A Minibinder Against a TetR Family Regulator, Mutant by Mutant

We start with a 70-residue minibinder that lays two helices against a TetR family transcriptional regulator from Actinomycetes. Every structure and every binding outcome here is a computed prediction, and none has been tested in the lab.

The target sequence, possibly one domain of the full protein, is: MPRAGLTPDVLVDIALDILDETGEVSLAKIAARANVATPSLYKHIANLAQLRELIAIRATDQLNEQITEASLGRSGPEAIRAAMTAWRRYVLEYPHRYAAIPLEPLSDPALAEAGDRLMRTAGSVFRRFELTSDELVHAIRALRVIVHGFSTLEAGGGFGLPQDLDRSFAKLIDMYLASLPSH

The starting binder is: MTLYSKLSPKQKKQFDRALEIIMEAVNVNLKDVIKELEKILEEQGYDEDDDDSFVITEEDLKRLIEKFSQ

The two are predicted to dock like this:
């Protein structure tokens, strides 16, 4: 029985650890961690674009899983608050993983599907608000901009003043929730 | 089993670095870059006891990047 157990999934696990540690994807470091010669990685990944896509899919799904878990059993404003808080936490814990998720429209179908799963989760936290489809698009965009903007600024050290960032984020959530249609 | 396995640690680092530089510059299959680097290794007649017996030059990297960019 081969003991390597190397699959694309295992290599992505290793790549995520290295990404967390260094901020970069390094084939040599992945191979060393996996106890294989660097060239043998071709048996599992075709190119860097594929590896980066696999990493992005995994990070998108991890974010989605954390948002889903945080929202479980909650509804209305509490579900939204839990989702926004979980999203911020992911960015702070895994800033390099989050940076690996592309912001622009995706050409890869599997990565597009992961993005669609995340967007459906984001939409589900608005279920009790009974938004029109138009209202829902605007609500999701606003939620994403607030969390993405705040969390990436925070992770990058963009807030130099000493005031409590948890308080600032809570105020943004409160403002956002106040903006939503009541029905 | 491969030419890579016969390289010294320093030569392996050079190979790995060249591989990464080309892969970062061009979206190309890992297998194809490996073949080209092994071809360079074979042409130079590497010797694991002589770290200078195998050198991937900046000219080699530029040539391969241009080749794969087409």
């Amino acid at each position: 029985m081969p003991r390597a157990g190397l699959t694309p999934d295992v290599l992505v696990d290793i790549a995520l650890d290295i990404l967390d540690e260094t901020g970069e994807v390094s084939l040599a470091k992945i191979a060393a961690r996996a106890n294989v010669a660097t060239p043998s990685l071709y048996k599992h990944i075709a190119n860097l674009a594929q590896l980066r896509e696999l990493i992005a899919i995994r990070a998108t799904d991890q974010l989605n899983e954390q948002i889903t878990e945080a929202s479980l059993g909650r509804s209305g404003p509490e579900a939204i608050r839990a989702a926004m808080t979980a999203w911020r936490r992911y960015v702070l814990e895994y800033p390099h993983r989050y940076a690996a998720i592309p912001l622009e429209p995706l050409s890869d179908p599997a990565l597009a599907e992961a993005g669609d799963r995340l967007m459906r989760t984001a939409g589900s936290v608005f279920r009790r608000f009974e938004l029109t489809s138009d209202e829902l698009v605007h609500a999701i965009r606003a939620l994403r901009v607030i969390v993405h903007g705040f969390s990436t600024l925070e992770a990058g050290g963009g807030f130099g003043l000493p005031q409590d960032l948890d308080r600032s984020f809570a105020k943004l959530i409160d403002m956002y929730l106040a903006s939503l249609p009541s029905h | 089993m491969t030419l890579y396995s016969k390289l010294s640690p320093k030569q392996k680092k050079q190979f790995d670095r060249a591989l990464e530089i080309i892969m970062e510059a061009v979206n190309v299959n890992l297998k194809d870059v490996i073949k080209e680097l092994e071809k360079i290794l074979e042409e130079q007649g590497y010797d694991e006891d002589d770290d200078d017996s195998f050198v991937i030059t900046e000219e080699d990297l530029k040539r391969l990047i241009e080749k794969f960019s087409q």

On the binder's first helix, Asp16 hydrogen bonds to the target's Thr38, while Glu20 reaches the target's Ser26 and nearby backbone. Met23 lies against the target's Asn47 and Leu48, and Glu24 forms a salt bridge with its Arg52. From the second helix, Leu30, Lys31 and Ile34 gather around the target's Tyr42. We compare each mutant with the baseline, meaning the best design so far.

We begin with Y4A and I34L together, and the predicted binding verdict is strongly unfavorable. In the baseline, the binder's Tyr4 reaches from a loop to the target's Ala37 and Pro39, and Ile34 rests against the target's Pro39 and Tyr42. The mutant has no reliable placement on the target. Alanine removes a broad ring and leucine moves a branch point, so both may loosen the fit around Pro39, but we cannot divide the blame.

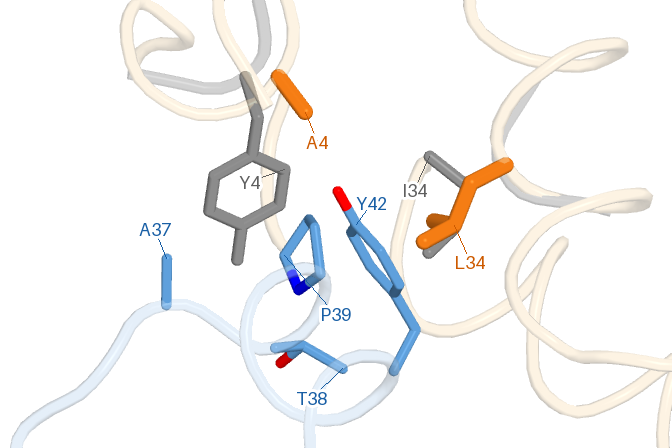
Y4A and I34L beside target Ala37, Thr38, Pro39 and Tyr42, with old side chains in gray, new ones in orange and target residues in blue. Dashes in these pictures mark polar contacts in a single prediction; the text goes by what most predictions agree on, which may be fewer bonds.

Next is E20R, and of the two designs, the baseline is predicted to be by far the better binder. The binder's Glu20 hydrogen bonds to the target's Ser26 and to the backbone of Leu27 and Ala28. With arginine, the model cannot settle on a bound arrangement. Backbone NH groups welcome an acceptor such as a carboxylate, so a long, positive hydrogen bond donor is probably a poor match here.

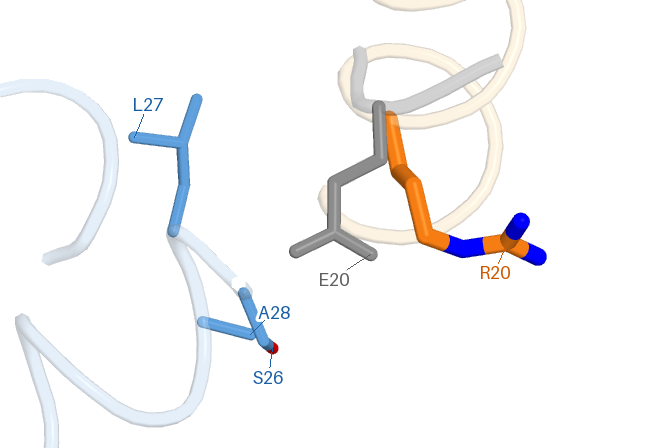
E20R with target Ser26, Leu27 and Ala28.

Now take L19I. All told, this mutant is predicted to bind more strongly. The binder's Leu19 only grazes the target's Thr38, whereas isoleucine brushes both Thr38 and Leu27. The binder's Met23 also gains contact with that leucine. Reshaping a hydrophobic side chain at the edge of the interface may let its neighbors settle more closely. L19I joins the baseline.

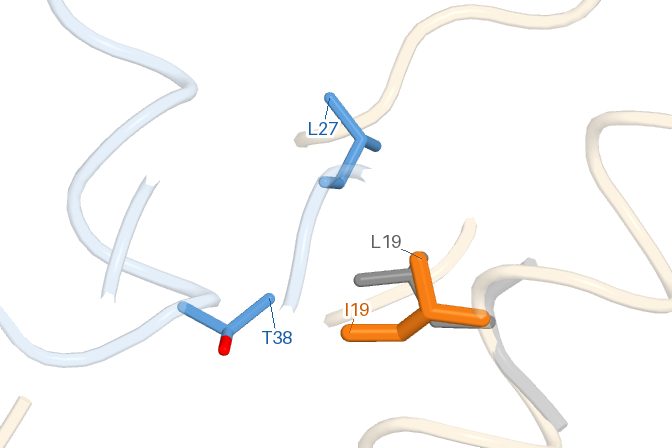
L19I with target Leu27 and Thr38.

For M1E with L30S, the computed verdict is heavily unfavorable. The binder's Met1 touches the target's Pro39. Its Leu30, on the second helix, nestles among the target's Leu27, Leu41 and Tyr42 and makes a backbone-to-backbone hydrogen bond with Ala46. The mutant yields no trustworthy complex. A small polar serine would leave that greasy patch poorly covered, which makes it the likelier culprit, though this pair alone cannot show it.

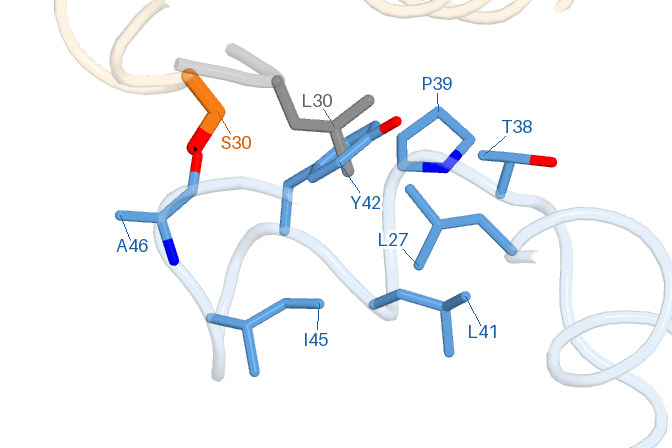
L30S with target Leu27, Thr38, Pro39, Leu41, Tyr42, Ile45 and Ala46.

Between the baseline and a mutant carrying F15V and E20H, the predicted advantage goes to the baseline. The binder's Phe15 leans on the target's Pro39, and Glu20 now bonds to Ser26 and the Ala28 backbone. Neither replacement keeps a lasting contact. Valine presumably lacks the reach of the ring, and histidine lacks the charge and shape of the carboxylate. Either loss could matter.

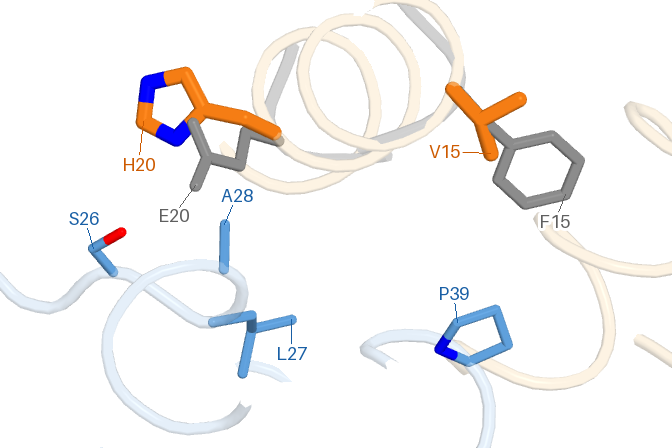
F15V and E20H with target Ser26, Leu27, Ala28 and Pro39.

Then comes L30A on its own, which is expected to bind far more weakly. No dependable binding mode survives. Alanine still has the backbone atoms for the hydrogen bond to the target's Ala46, but it has little to offer Leu27, Leu41 and Tyr42. We can infer that the leucine side chain itself anchors this part of the interface.

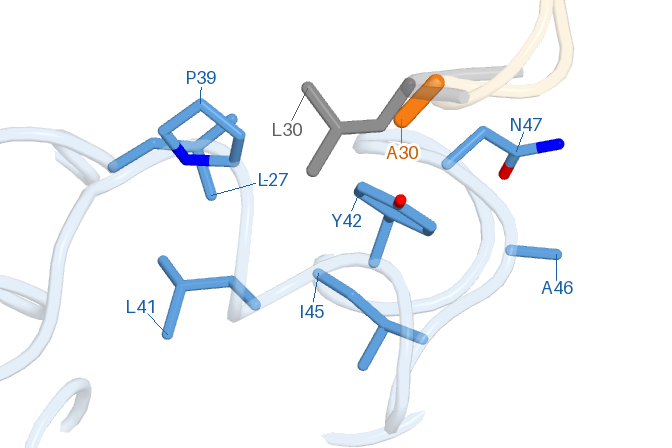
L30A with target Leu27, Pro39, Leu41, Tyr42, Ile45, Ala46 and Asn47.

Looking at M1E with M23E, the predicted verdict is neutral. The binder's first residue lets go of the target's Pro39. Glu23 gives up methionine's contact with the target's Leu27, stays against Asn47 and Leu48, and adds a hydrogen bond to the Leu48 backbone. The binder's Asn27 takes over from its Asn29 in bonding to Asn47, and Leu30 picks up the target's Ile45 and Ala46. Gains and losses seem to cancel, and we keep the baseline. Since M1E is tolerated here, our earlier suspicion of L30S grows.

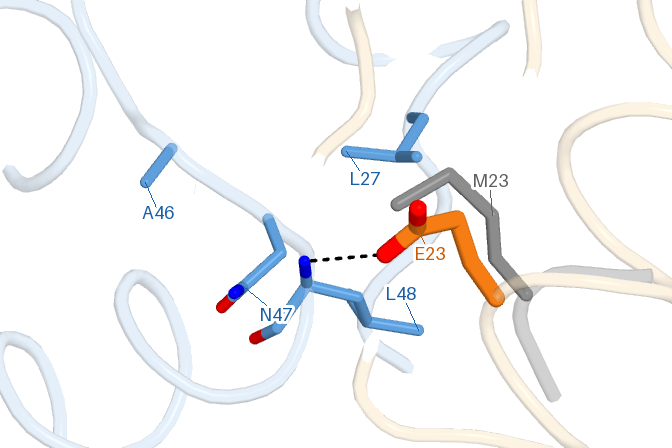
M23E with target Leu27, Ala46, Asn47 and Leu48.

With E24Y and N29T, the baseline is the better predicted binder by a wide margin. The binder's Glu24 lies along the target's Leu48 and pairs with Arg52, while Asn29, in the loop between the helices, hydrogen bonds to the target's Asn47. Tyrosine merely skims Leu48 and Arg52, and threonine only brushes Ala46 and Asn47. Losing the charge pair is a plausible cause, but the hydrogen bond disappears along with it.

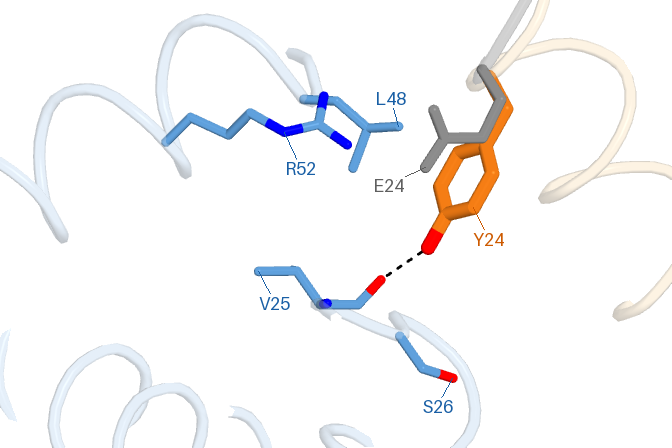
E24Y with target Val25, Ser26, Leu48 and Arg52.

The mutant combining E24I and L30W is predicted to bind much more weakly. The model finds no convincing way to seat it. Isoleucine cannot make a salt bridge with the target's Arg52, and tryptophan may be too bulky for the space among the target's Leu27, Leu41 and Tyr42. Both mutations make the binder greasier, which evidently is not enough, though we cannot tell which does the harm.

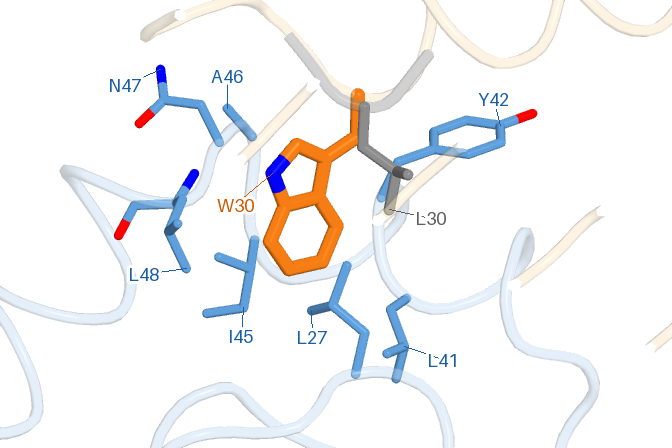
L30W with target Leu27, Leu41, Tyr42, Ile45, Ala46, Asn47 and Leu48.

For E20D with T57S, the modelled binding verdict is favorable. The binder's Asp20 keeps glutamate's hydrogen bonds to the target's Ser26 and Ala28 backbone, restores the one to the Leu27 backbone, and sits snugly against Ser26. Unlike arginine or histidine, it retains the carboxylate, and its shorter stem may position that group better. Binder residue 57, in a loop, has no persistent target contact as threonine or serine. The contacts point toward E20D, but it is not tested alone. Both mutations enter the baseline.

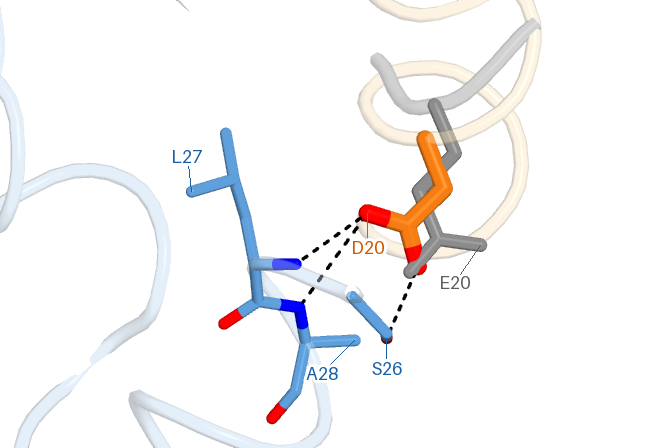
E20D with target Ser26, Leu27 and Ala28.

Set M23I with I34V against this baseline, and the prediction strongly prefers the baseline. The binder's Ile23 still meets the target's Leu27 and Leu48 but misses Asn47. Val34 keeps the target's Pro39 and loses Tyr42, and Asp20 no longer presses against Ser26. Both new side chains are shorter, so the design probably suffers from lost reach on one or both helices.

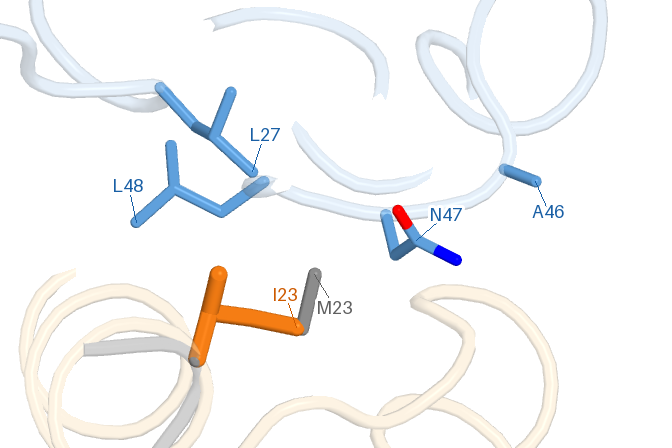
M23I with target Leu27, Ala46, Asn47 and Leu48.

Overall, the mutant with M23Q and K31F is predicted to bind about as well as the baseline. The binder's Gln23 preserves methionine's contacts with the target's Leu27, Asn47 and Leu48, and adds a hydrogen bond to the Leu48 backbone. Phe31 lies against the target's Tyr42, as lysine does. Once again the binder's Asn27 replaces Asn29 as the partner of Asn47. The extra bond and the aromatic ring bring no net gain together, so the baseline stays.

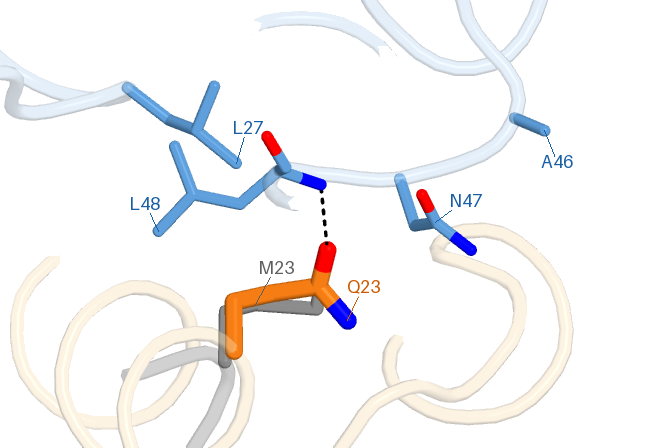
M23Q with target Leu27, Ala46, Asn47 and Leu48.

Pair M23Q with L41A, and the predicted verdict is favorable. Gln23 makes the same contacts and backbone hydrogen bond, and Asn27 again takes over at the target's Asn47. The binder's Ile19 now rests firmly against the target's Thr38. The binder's own residue 41, on its second helix, stays clear of the target as either leucine or alanine. L41A might act indirectly, or K31F might have masked a benefit of glutamine, and the contacts do not settle which. We carry M23Q and L41A forward.

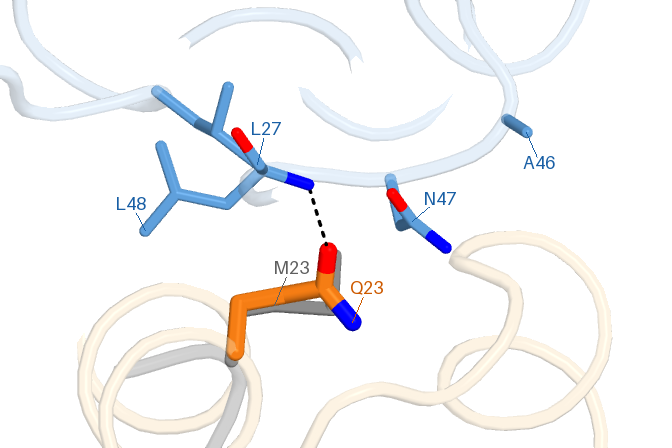
M23Q, from the mutant that also carries L41A, with target Leu27, Ala46, Asn47 and Leu48.

Turning to D16L, the baseline is expected to be much the better binder. The binder's Asp16 fits against the target's Ala28 and Thr38 and hydrogen bonds to the threonine. Leucine is roughly similar in shape but cannot make that bond, and the mutant has no credible bound structure. This suggests that filling the space is not sufficient.

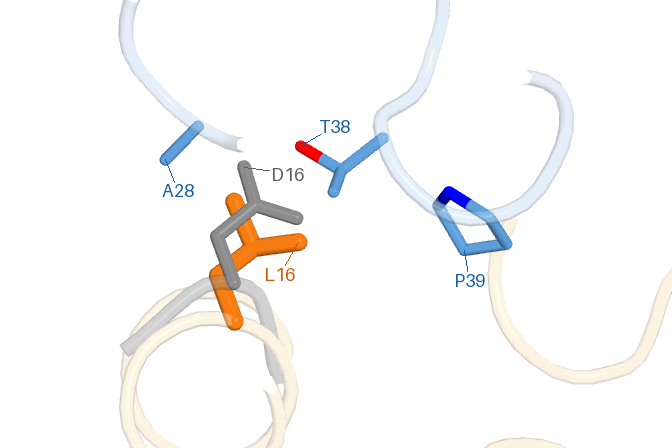
D16L with target Ala28, Thr38 and Pro39.

At the same position, D16R is predicted to bind far more weakly. Again, no well-defined complex emerges. Arginine is polar, but it is much longer than aspartate and opposite in charge. Taken with leucine, it suggests that the spot between the target's Ala28 and Thr38 needs a compact hydrogen bond acceptor.

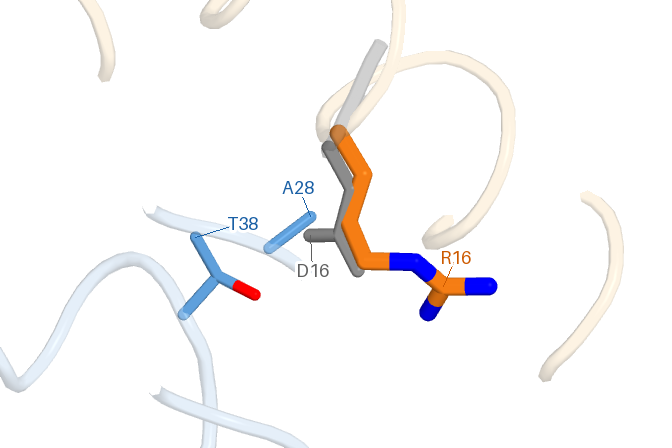
D16R, laid onto the earlier design's pose, with target Ala28 and Thr38.

The best design overall therefore carries L19I, E20D, M23Q, L41A and T57S. It is predicted to bind far better than the starting design, and its interface is modelled with confidence.

Its sequence is: MTLYSKLSPKQKKQFDRAIDIIQEAVNVNLKDVIKELEKIAEEQGYDEDDDDSFVISEEDLKRLIEKFSQ

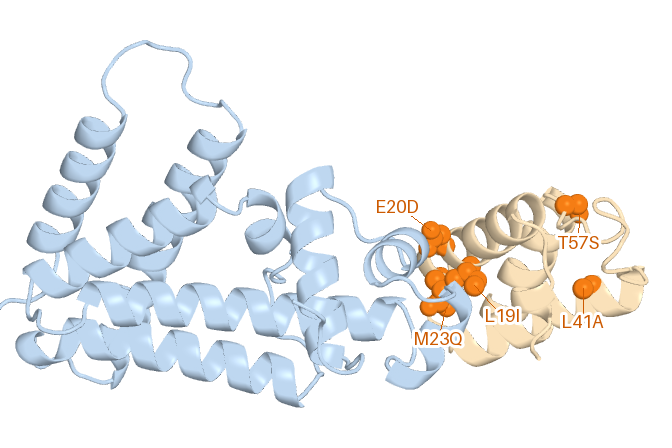
The whole final complex, with the target in pale blue, the binder in pale orange and the side chains that differ from the start as orange spheres.

So what does this target want? On the binder's first helix, the predictions favor short carboxylates at 16 and 20, facing the target's Thr38 and its stretch from Ser26 to Ala28, with isoleucine at 19 between them. They accept a long, unbranched side chain at 23, where glutamine both lies against the target's Leu48 and bonds to its backbone. On the second helix, they favor leucine at 30, seated among the target's Leu27, Leu41 and Tyr42.

On the weaker evidence of paired mutations, they also favor keeping Glu24 opposite the target's Arg52, the rings of Tyr4 and Phe15 at its Pro39, and Ile34 spanning its Pro39 and Tyr42. Binder positions 1 and 31 look more forgiving. What the predictions warn against is reversing the charge at 16 or 20, giving up the polar contacts at 16, 20 or 24, and shrinking the anchor at 30, where much greater bulk is also suspect.